The target is a helix-turn-helix domain protein from Microscilla: MEKKELLKIVKQLRKSHGFTQQQMATKLGWGKQSYERLENGRTQAFDLDEITSIAQIFQLTATEMMEYHAPHGQVKTLLKEGIALFRESSQLFQEAQQKIDEAERLLNNLETKEA

The starting design is an 89-residue minibinder: SIPAELIAPAQSRIAVAAALIAGLRALGDDDDETRATIPELQTSMRLSAEFIAKVQRVAEDYRILRPRARERARRGDPERQRLLRLLGN

Co-folded model of the target and the binder:
């Protein structure tokens, strides 16, 4: 994985968590300008300790962050939202089931009375 | 028609649940939430299929019974009287 690709992942994670660059710098114990240079690819060093510290801010291991893809996280979020909407629709479906059960009971009662 | 209006949404629920399951499996996450969600969605698919079958049965029963009920009411149905005697009245 190229350094620029990893920095794009870091930027995506920062934005998705609603953190500013200043907030990231504060969490890392760095100056804001130092973090900005790193995120924009202006530094030469991006070692494992830095990757690990950044990943911990996002509650990830370094490996998880390095393997993170914005499409994966976006798909996961959309699936969770779809599942939530599907669960909400299940209550209306249960109401439809109850109506059909009632119709079934009424038809059985008509057959019994006609007997 | 009323049967089609009930069946189509239930078919859509089956398709949506199947797509959600496929998406979860493609992500490959192995957390407790994912492991619990797949059986829940599978149950919803089964219940939707059962609903479709019931709607079809109820619609067919109504189609068959409605003309018979109308004819019996119109004629003062003597078979109803005979059935009541057989039931021990």
């Amino acid at each position: 994985m190229e350094k620029k690709e990893l920095l794009k992942i870091v930027k995506q994670l920062r934005k998705s968590h609603g953190f500013t660059q200043q907030q990231m710098a504060t969490k890392l114990g760095w100056g804001k300008q130092s973090y900005e240079r790193l995120e924009n690819g202006r530094t030469q060093a991006f070692d494992l300790d830095e990757i690990t510290s950044i990943a911990q801010i996002f509650q990830l291991t370094a490996t998880e962050m390095m393997e993170y893809h914005a499409p994966h996280g976006q798909v996961k979020t959309l699936l969770k939202e779809g599942i939530a909407l599907f669960r909400e629709s299940s209550q209306l479906f249960q109401e439809a089931q109850q109506k059909i059960d009632e119709a079934e009971r009424l038809l059985n009662n008509l057959e019994t009375k006609e007997a | 028609s009323i049967p089609a209006e009930l069946i189509a949404p239930a078919q859509s629920r089956i398709a949506v649940a199947a797509a959600l399951i496929a998406g979860l499996r493609a992500l490959g996450d192995d957390d407790d939430e994912t492991r619990a969600t797949i059986p829940e969605l599978q149950t919803s698919m089964r219940l939707s299929a059962e609903f479709i079958a019931k709607v079809q049965r109820v619609a067919e029963d109504y189609r068959i019974l409605r003309p018979r009920a109308r004819e019996r009411a119109r004629r003062g149905d003597p078979e109803r009287q005979r059935l009541l005697r057989l039931l021990g009245n």

The site is a long helical stretch of the target, from about His72 onward. It presents hydrophobic side chains, including Ile83, Phe86, Phe93, Ile100 and Leu107, bordered by charged ones such as Lys76, Arg87 and Glu104. All structures and binding effects here, however plausible, are computed rather than measured. Each design is compared with the template, the best design so far.

We begin with L20M+K54M. Binder Leu20, in helix 1, rests against target Gly82, Ile83 and Phe86, while binder Lys54, in helix 2, touches target Ile100 and forms salt bridges with Asp101 and Glu104. Predicted binding by this variant falls far behind the template's, and no reliable pose emerges. Lost charge pairing or a poorer hydrophobic fit could be responsible.

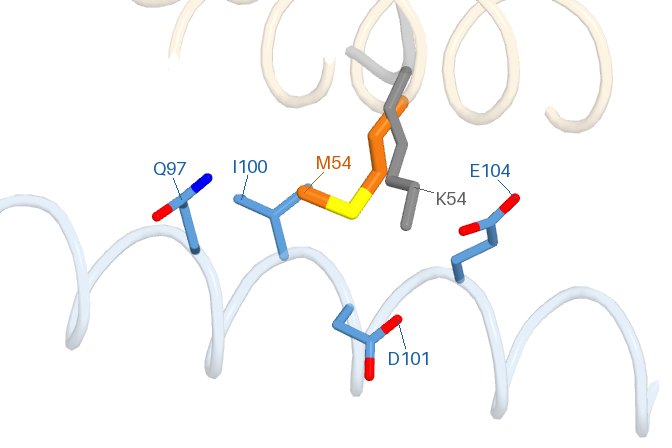
K54M near target Gln97, Ile100, Asp101 and Glu104, with the old side chain gray, the new orange and target residues blue. Here and below, any dashes link polar atoms that lie close in one sampled model; the text goes by what most predictions agree on, which may be fewer bonds.

D29E lengthens a binder loop residue that pairs with target Lys76. The variant is expected to bind less tightly than the template. Its placement is uncertain, but since the charge is unchanged, side-chain length or loop shape may matter.

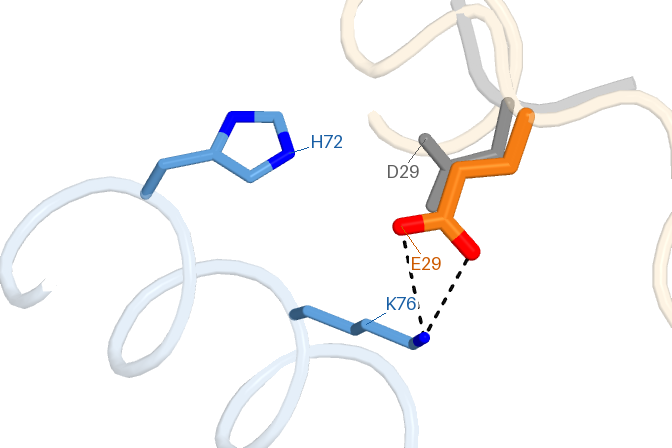
D29E beside target His72 and Lys76.

L20W+A69L changes the leucine facing target Gly82, Ile83 and Phe86, plus a helix 2 alanine with no stable target contact. Here's the takeaway: predicted binding deteriorates sharply. No convincing complex forms. Tryptophan may be too bulky for this spot, though neither substitution is tested alone.

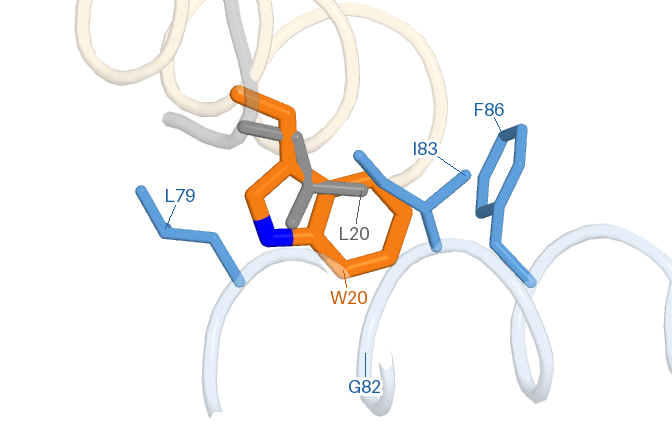
L20W among target Leu79, Gly82, Ile83 and Phe86.

R13V replaces a helix 1 arginine that lies against target Phe86, Ser90 and Phe93 and hydrogen-bonds to Ser89 and Ser90. The variant binds much worse, by prediction, and has no dependable pose. Valine presumably lacks both the reach and the polar tip that let arginine serve rings and hydroxyls together.

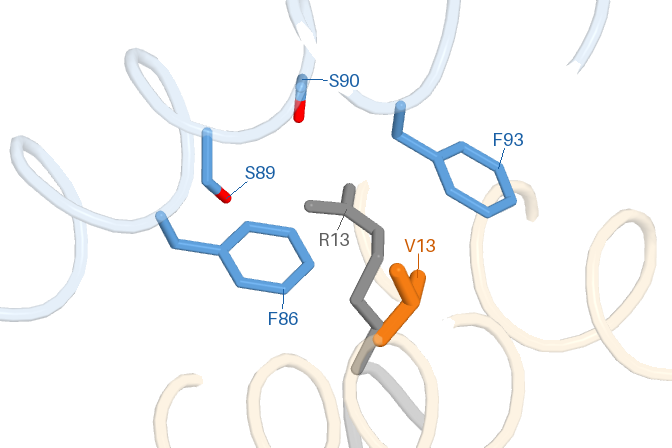
R13V laid onto the template's pose, with target Phe86, Ser89, Ser90 and Phe93.

V16L enlarges another helix 1 neighbor of target Phe86. Computed binding trails the template's by a wide margin. Without a trustworthy pose, we can only suspect that the space beside the ring is too tight for leucine.

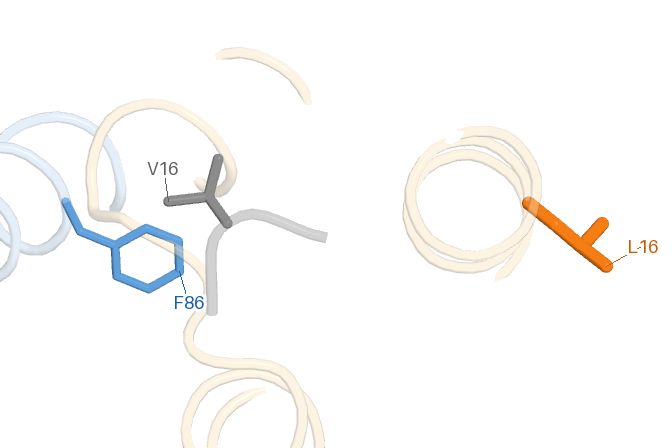
V16L laid onto the template's pose, beside target Phe86.

L47K puts a charge on a helix 2 position that only grazes target Phe93 and Gln97. The variant is predicted to bind about as well as the template, and is not carried forward. Lysine still brushes target Gln97, and its charge can probably stay in water at this edge.

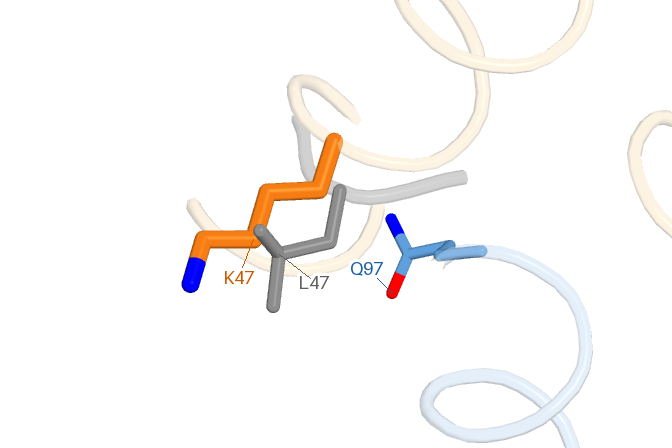
L47K near target Gln97, with the old binder laid onto the new pose.

A10M+R72K alters two marginal contacts, binder Ala10 in helix 1 with target Phe93 and binder Arg72 in helix 2 with target Glu114. The takeaway is that modelled binding weakens. The variant cannot be placed reliably, and such faint contacts do not explain the loss.

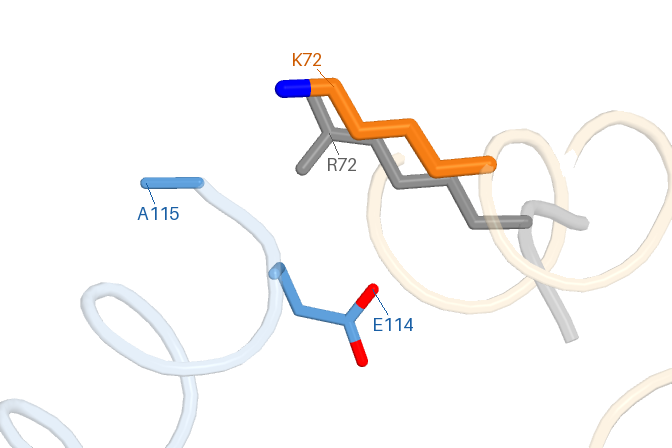
R72K laid onto the template's pose, near target Glu114 and Ala115.

D61R+Y62L changes neighbors in helix 2, where the aspartate skims target Leu107 and the tyrosine packs against it. The variant binds better, according to the prediction, and becomes the template. Both new side chains contact target Leu107, and the arginine adds salt bridges to target Glu104 and Glu111 and a hydrogen bond to Asn108. Binder Glu79 and Arg80 also pair with target Lys113 and Glu114, though some packing on target Glu104 is lost. Removing an acid from an acidic neighborhood plausibly helps, but either substitution could supply the gain.

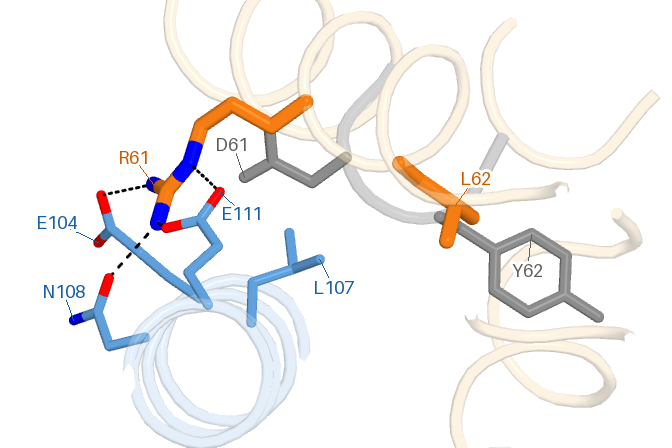
D61R+Y62L with target Glu104, Leu107, Asn108 and Glu111, the old binder laid onto the new pose.

E40D shortens the helix 2 acid paired with target Arg87. Predicted binding resembles that of the template, which stays. Aspartate keeps the salt bridge, so this pairing seems to tolerate either length.

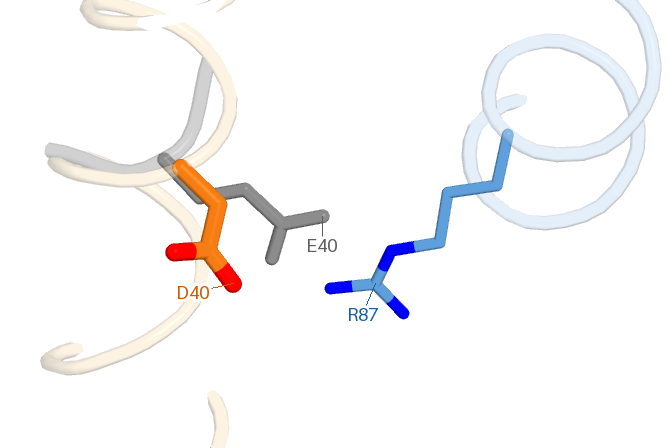
E40D beside target Arg87.

R13E+D30N reverses the charge facing target Phe86, Ser89, Ser90 and Phe93, and neutralizes a loop residue with no lasting target contact. We expect this variant to bind less tightly than the template. Glutamate keeps both hydrogen bonds and touches target Phe86 but no longer packs on Ser90 or Phe93, while binder Asn30 stays off the target. Together with R13V, this suggests that arginine's reach matters, although D30N may contribute.

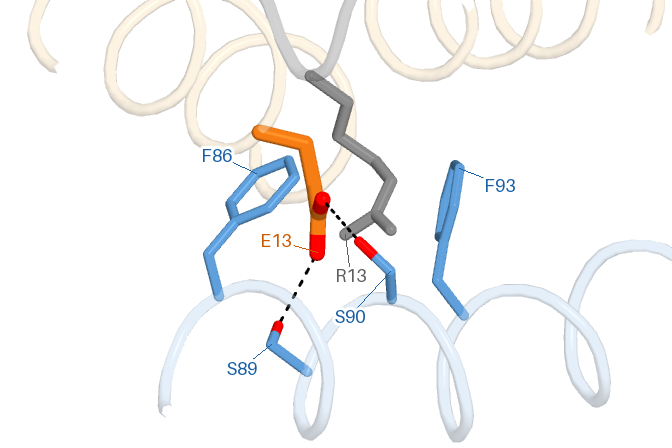
R13E with target Phe86, Ser89, Ser90 and Phe93.

P9F replaces a helix 1 proline that has no regular partner on the target. Here the takeaway is that predicted binding improves, and P9F joins the template. The new ring lies against target Leu92 and Phe93, probably burying more hydrophobic surface. Removing proline may also steady the helix.

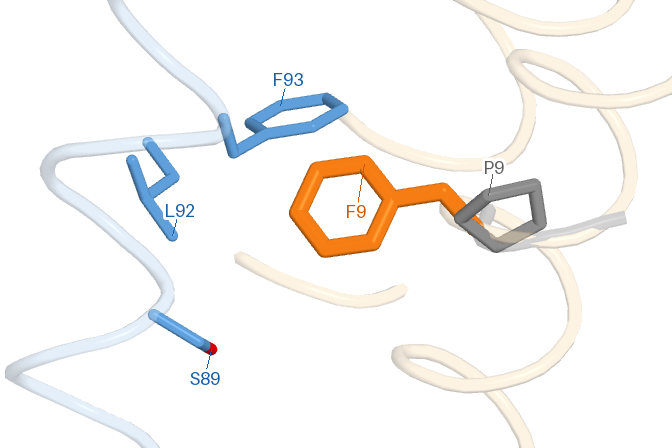
P9F near target Ser89, Leu92 and Phe93.

R80S trims a helix 3 arginine that touches target Leu110 and pairs with Glu114. The variant binds better, as modelled, and is the new template. Serine hardly reaches target Leu110, but binder Arg68 and Arg72 now pack there, and binder Leu65 meets target Leu107. A small residue may let helix 2 settle closer, outweighing the salt bridges to target Glu114 lost from binder positions 72 and 80.

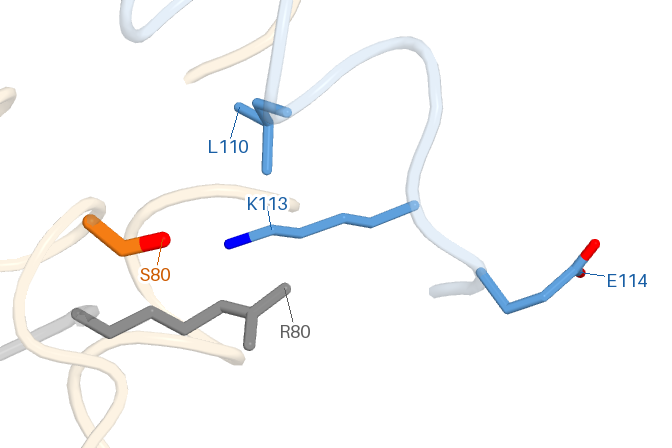
R80S near target Leu110, Lys113 and Glu114.

L27V+F51Q changes a helix 1 leucine touching target His72, Val75, Lys76 and Leu79, and a helix 2 phenylalanine touching target Phe93, Ala96, Gln97 and Ile100. Computed binding falls short of the template's. Valine retains only target His72, and glutamine only target Phe93 and Gln97. Thinner hydrophobic packing at either position is the likely cost.

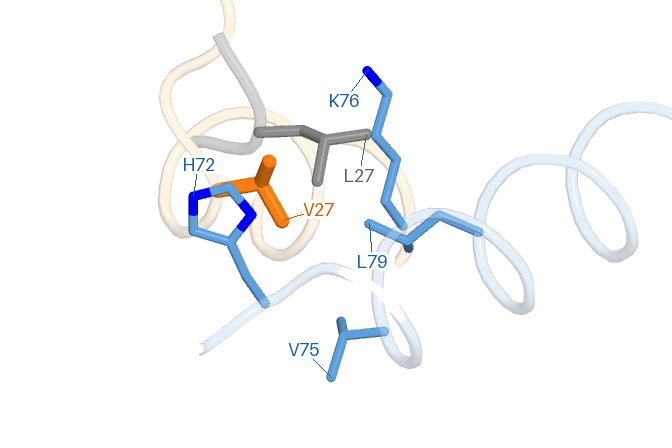
L27V with target His72, Val75, Lys76 and Leu79.

L65M+L83P replaces two leucines, the first in helix 2 against target Leu107, Leu110 and Glu111, the second in helix 3 against target Ala103, Leu106 and Leu107. The variant is predicted to bind more weakly than the template. Methionine keeps only target Leu107, and proline makes no steady contact. Proline may also distort helix 3, but the two substitutions' effects cannot be separated.

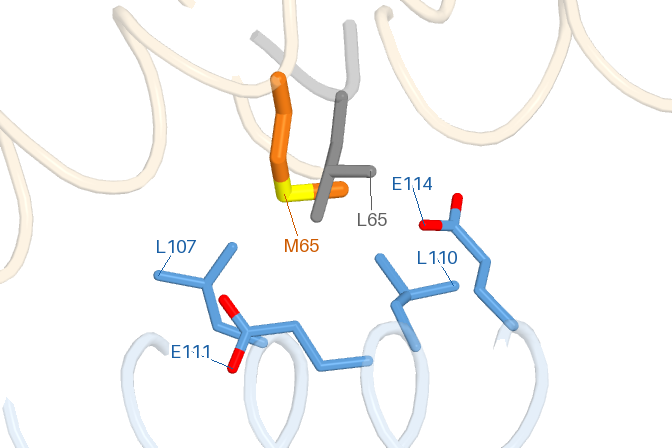
L65M with target Leu107, Leu110, Glu111 and Glu114.

L41V shrinks a helix 2 residue lying against target Phe86. The takeaway: modelled binding holds steady, and the template is unchanged. Valine still reaches the ring, which apparently suffices.

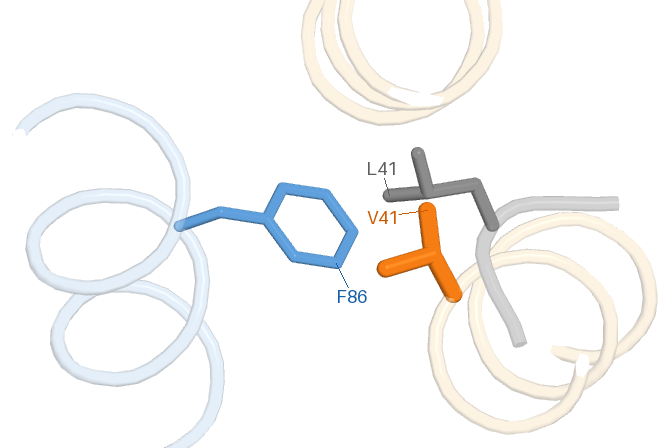
L41V beside target Phe86.

S80A removes the hydroxyl from the serine that grazes target Leu110. The variant binds about equally, by prediction, so serine stays. Alanine has no stable target contact, suggesting that R80S helps through the removal of arginine more than through anything serine adds.

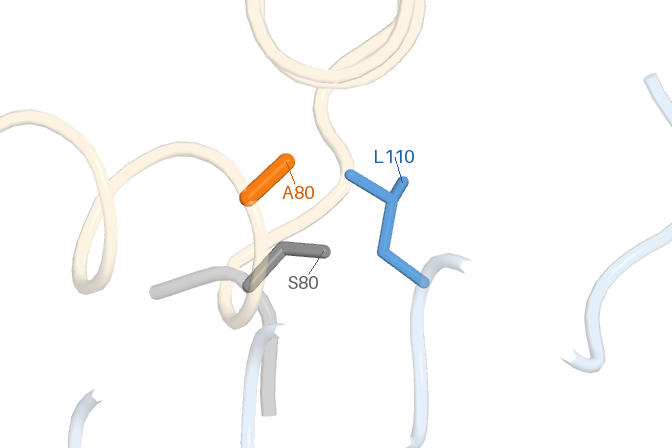
S80A near target Leu110.

R61M replaces the arginine that now lies on target Leu107, hydrogen-bonds to Asn108 and pairs with Glu111. Predicted binding is close to that of the template, which keeps arginine. Methionine preserves only the packing, while binder Arg68 gains hydrogen bonds to the target backbone. The polar contacts of position 61 therefore seem dispensable or replaceable.

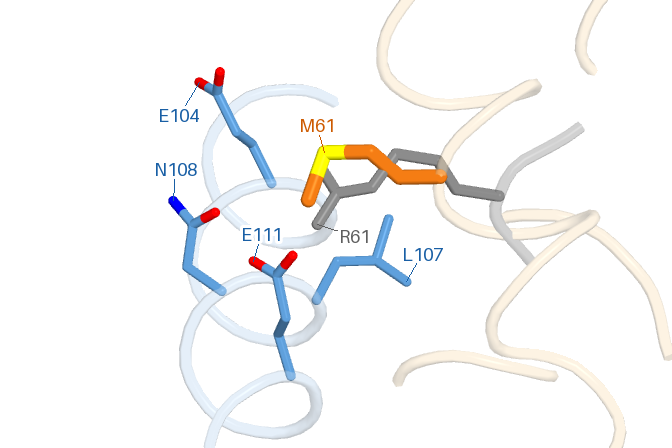
R61M with target Glu104, Leu107, Asn108 and Glu111.

L83V shortens the helix 3 leucine facing target Ala103, Leu106 and Leu107. The variant is expected to bind about as well as the template, and is not adopted. Valine keeps those partners, unlike proline, so a smaller aliphatic side chain appears adequate.

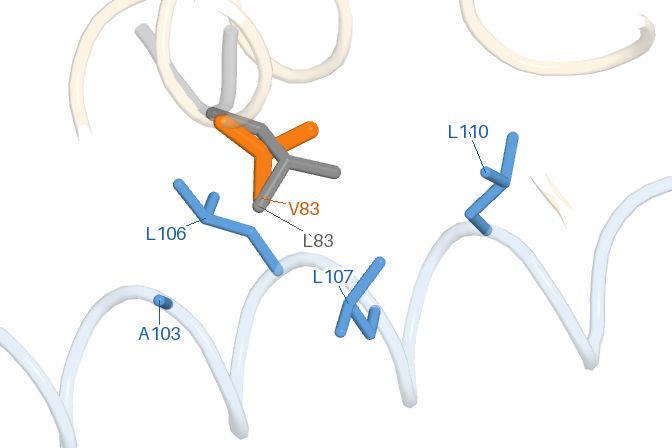
L83V with target Ala103, Leu106, Leu107 and Leu110.

The best design of the series carries P9F+D61R+Y62L+R80S and is predicted to bind far better than the start: SIPAELIAFAQSRIAVAAALIAGLRALGDDDDETRATIPELQTSMRLSAEFIAKVQRVAERLRILRPRARERARRGDPESQRLLRLLGN

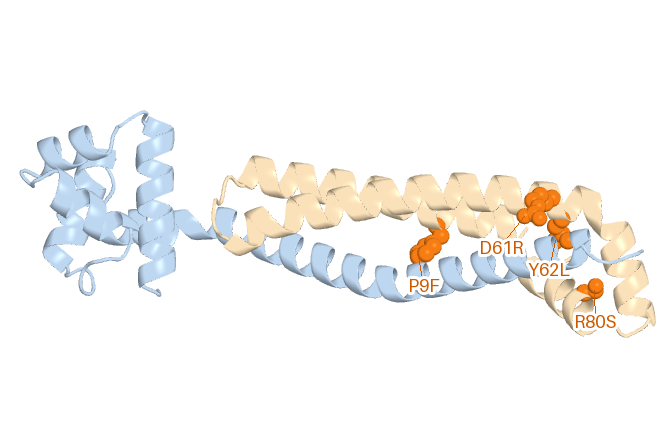
The final complex, with the target pale blue, the binder pale orange and side chains that differ from the start as orange spheres.

For this target, the predictions favor a binder that covers the long hydrophobic stripe. Around target Phe86 and Phe93, they favor an aromatic ring at binder position 9, arginine at 13, valine at 16 and probably leucine at 20. Large hydrophobic residues at binder positions 27 and 51 and leucines at 62 and 65 appear to extend that cover, though the evidence comes from paired substitutions. Toward target Leu107 and Leu110, binder position 61 suits a long side chain, either arginine or methionine, 80 a small one, and 83 leucine or valine.

Along the charged border, the favored design sets binder Asp29 against target Lys76, either acid at binder position 40 against target Arg87, and binder Lys54 against target Asp101 and Glu104. The predictions argue against extra bulk at binder position 16 and perhaps 20, a longer acid at 29, and probably proline at 83. They also caution against keeping a bulky residue, such as binder Arg80, merely for its salt bridge.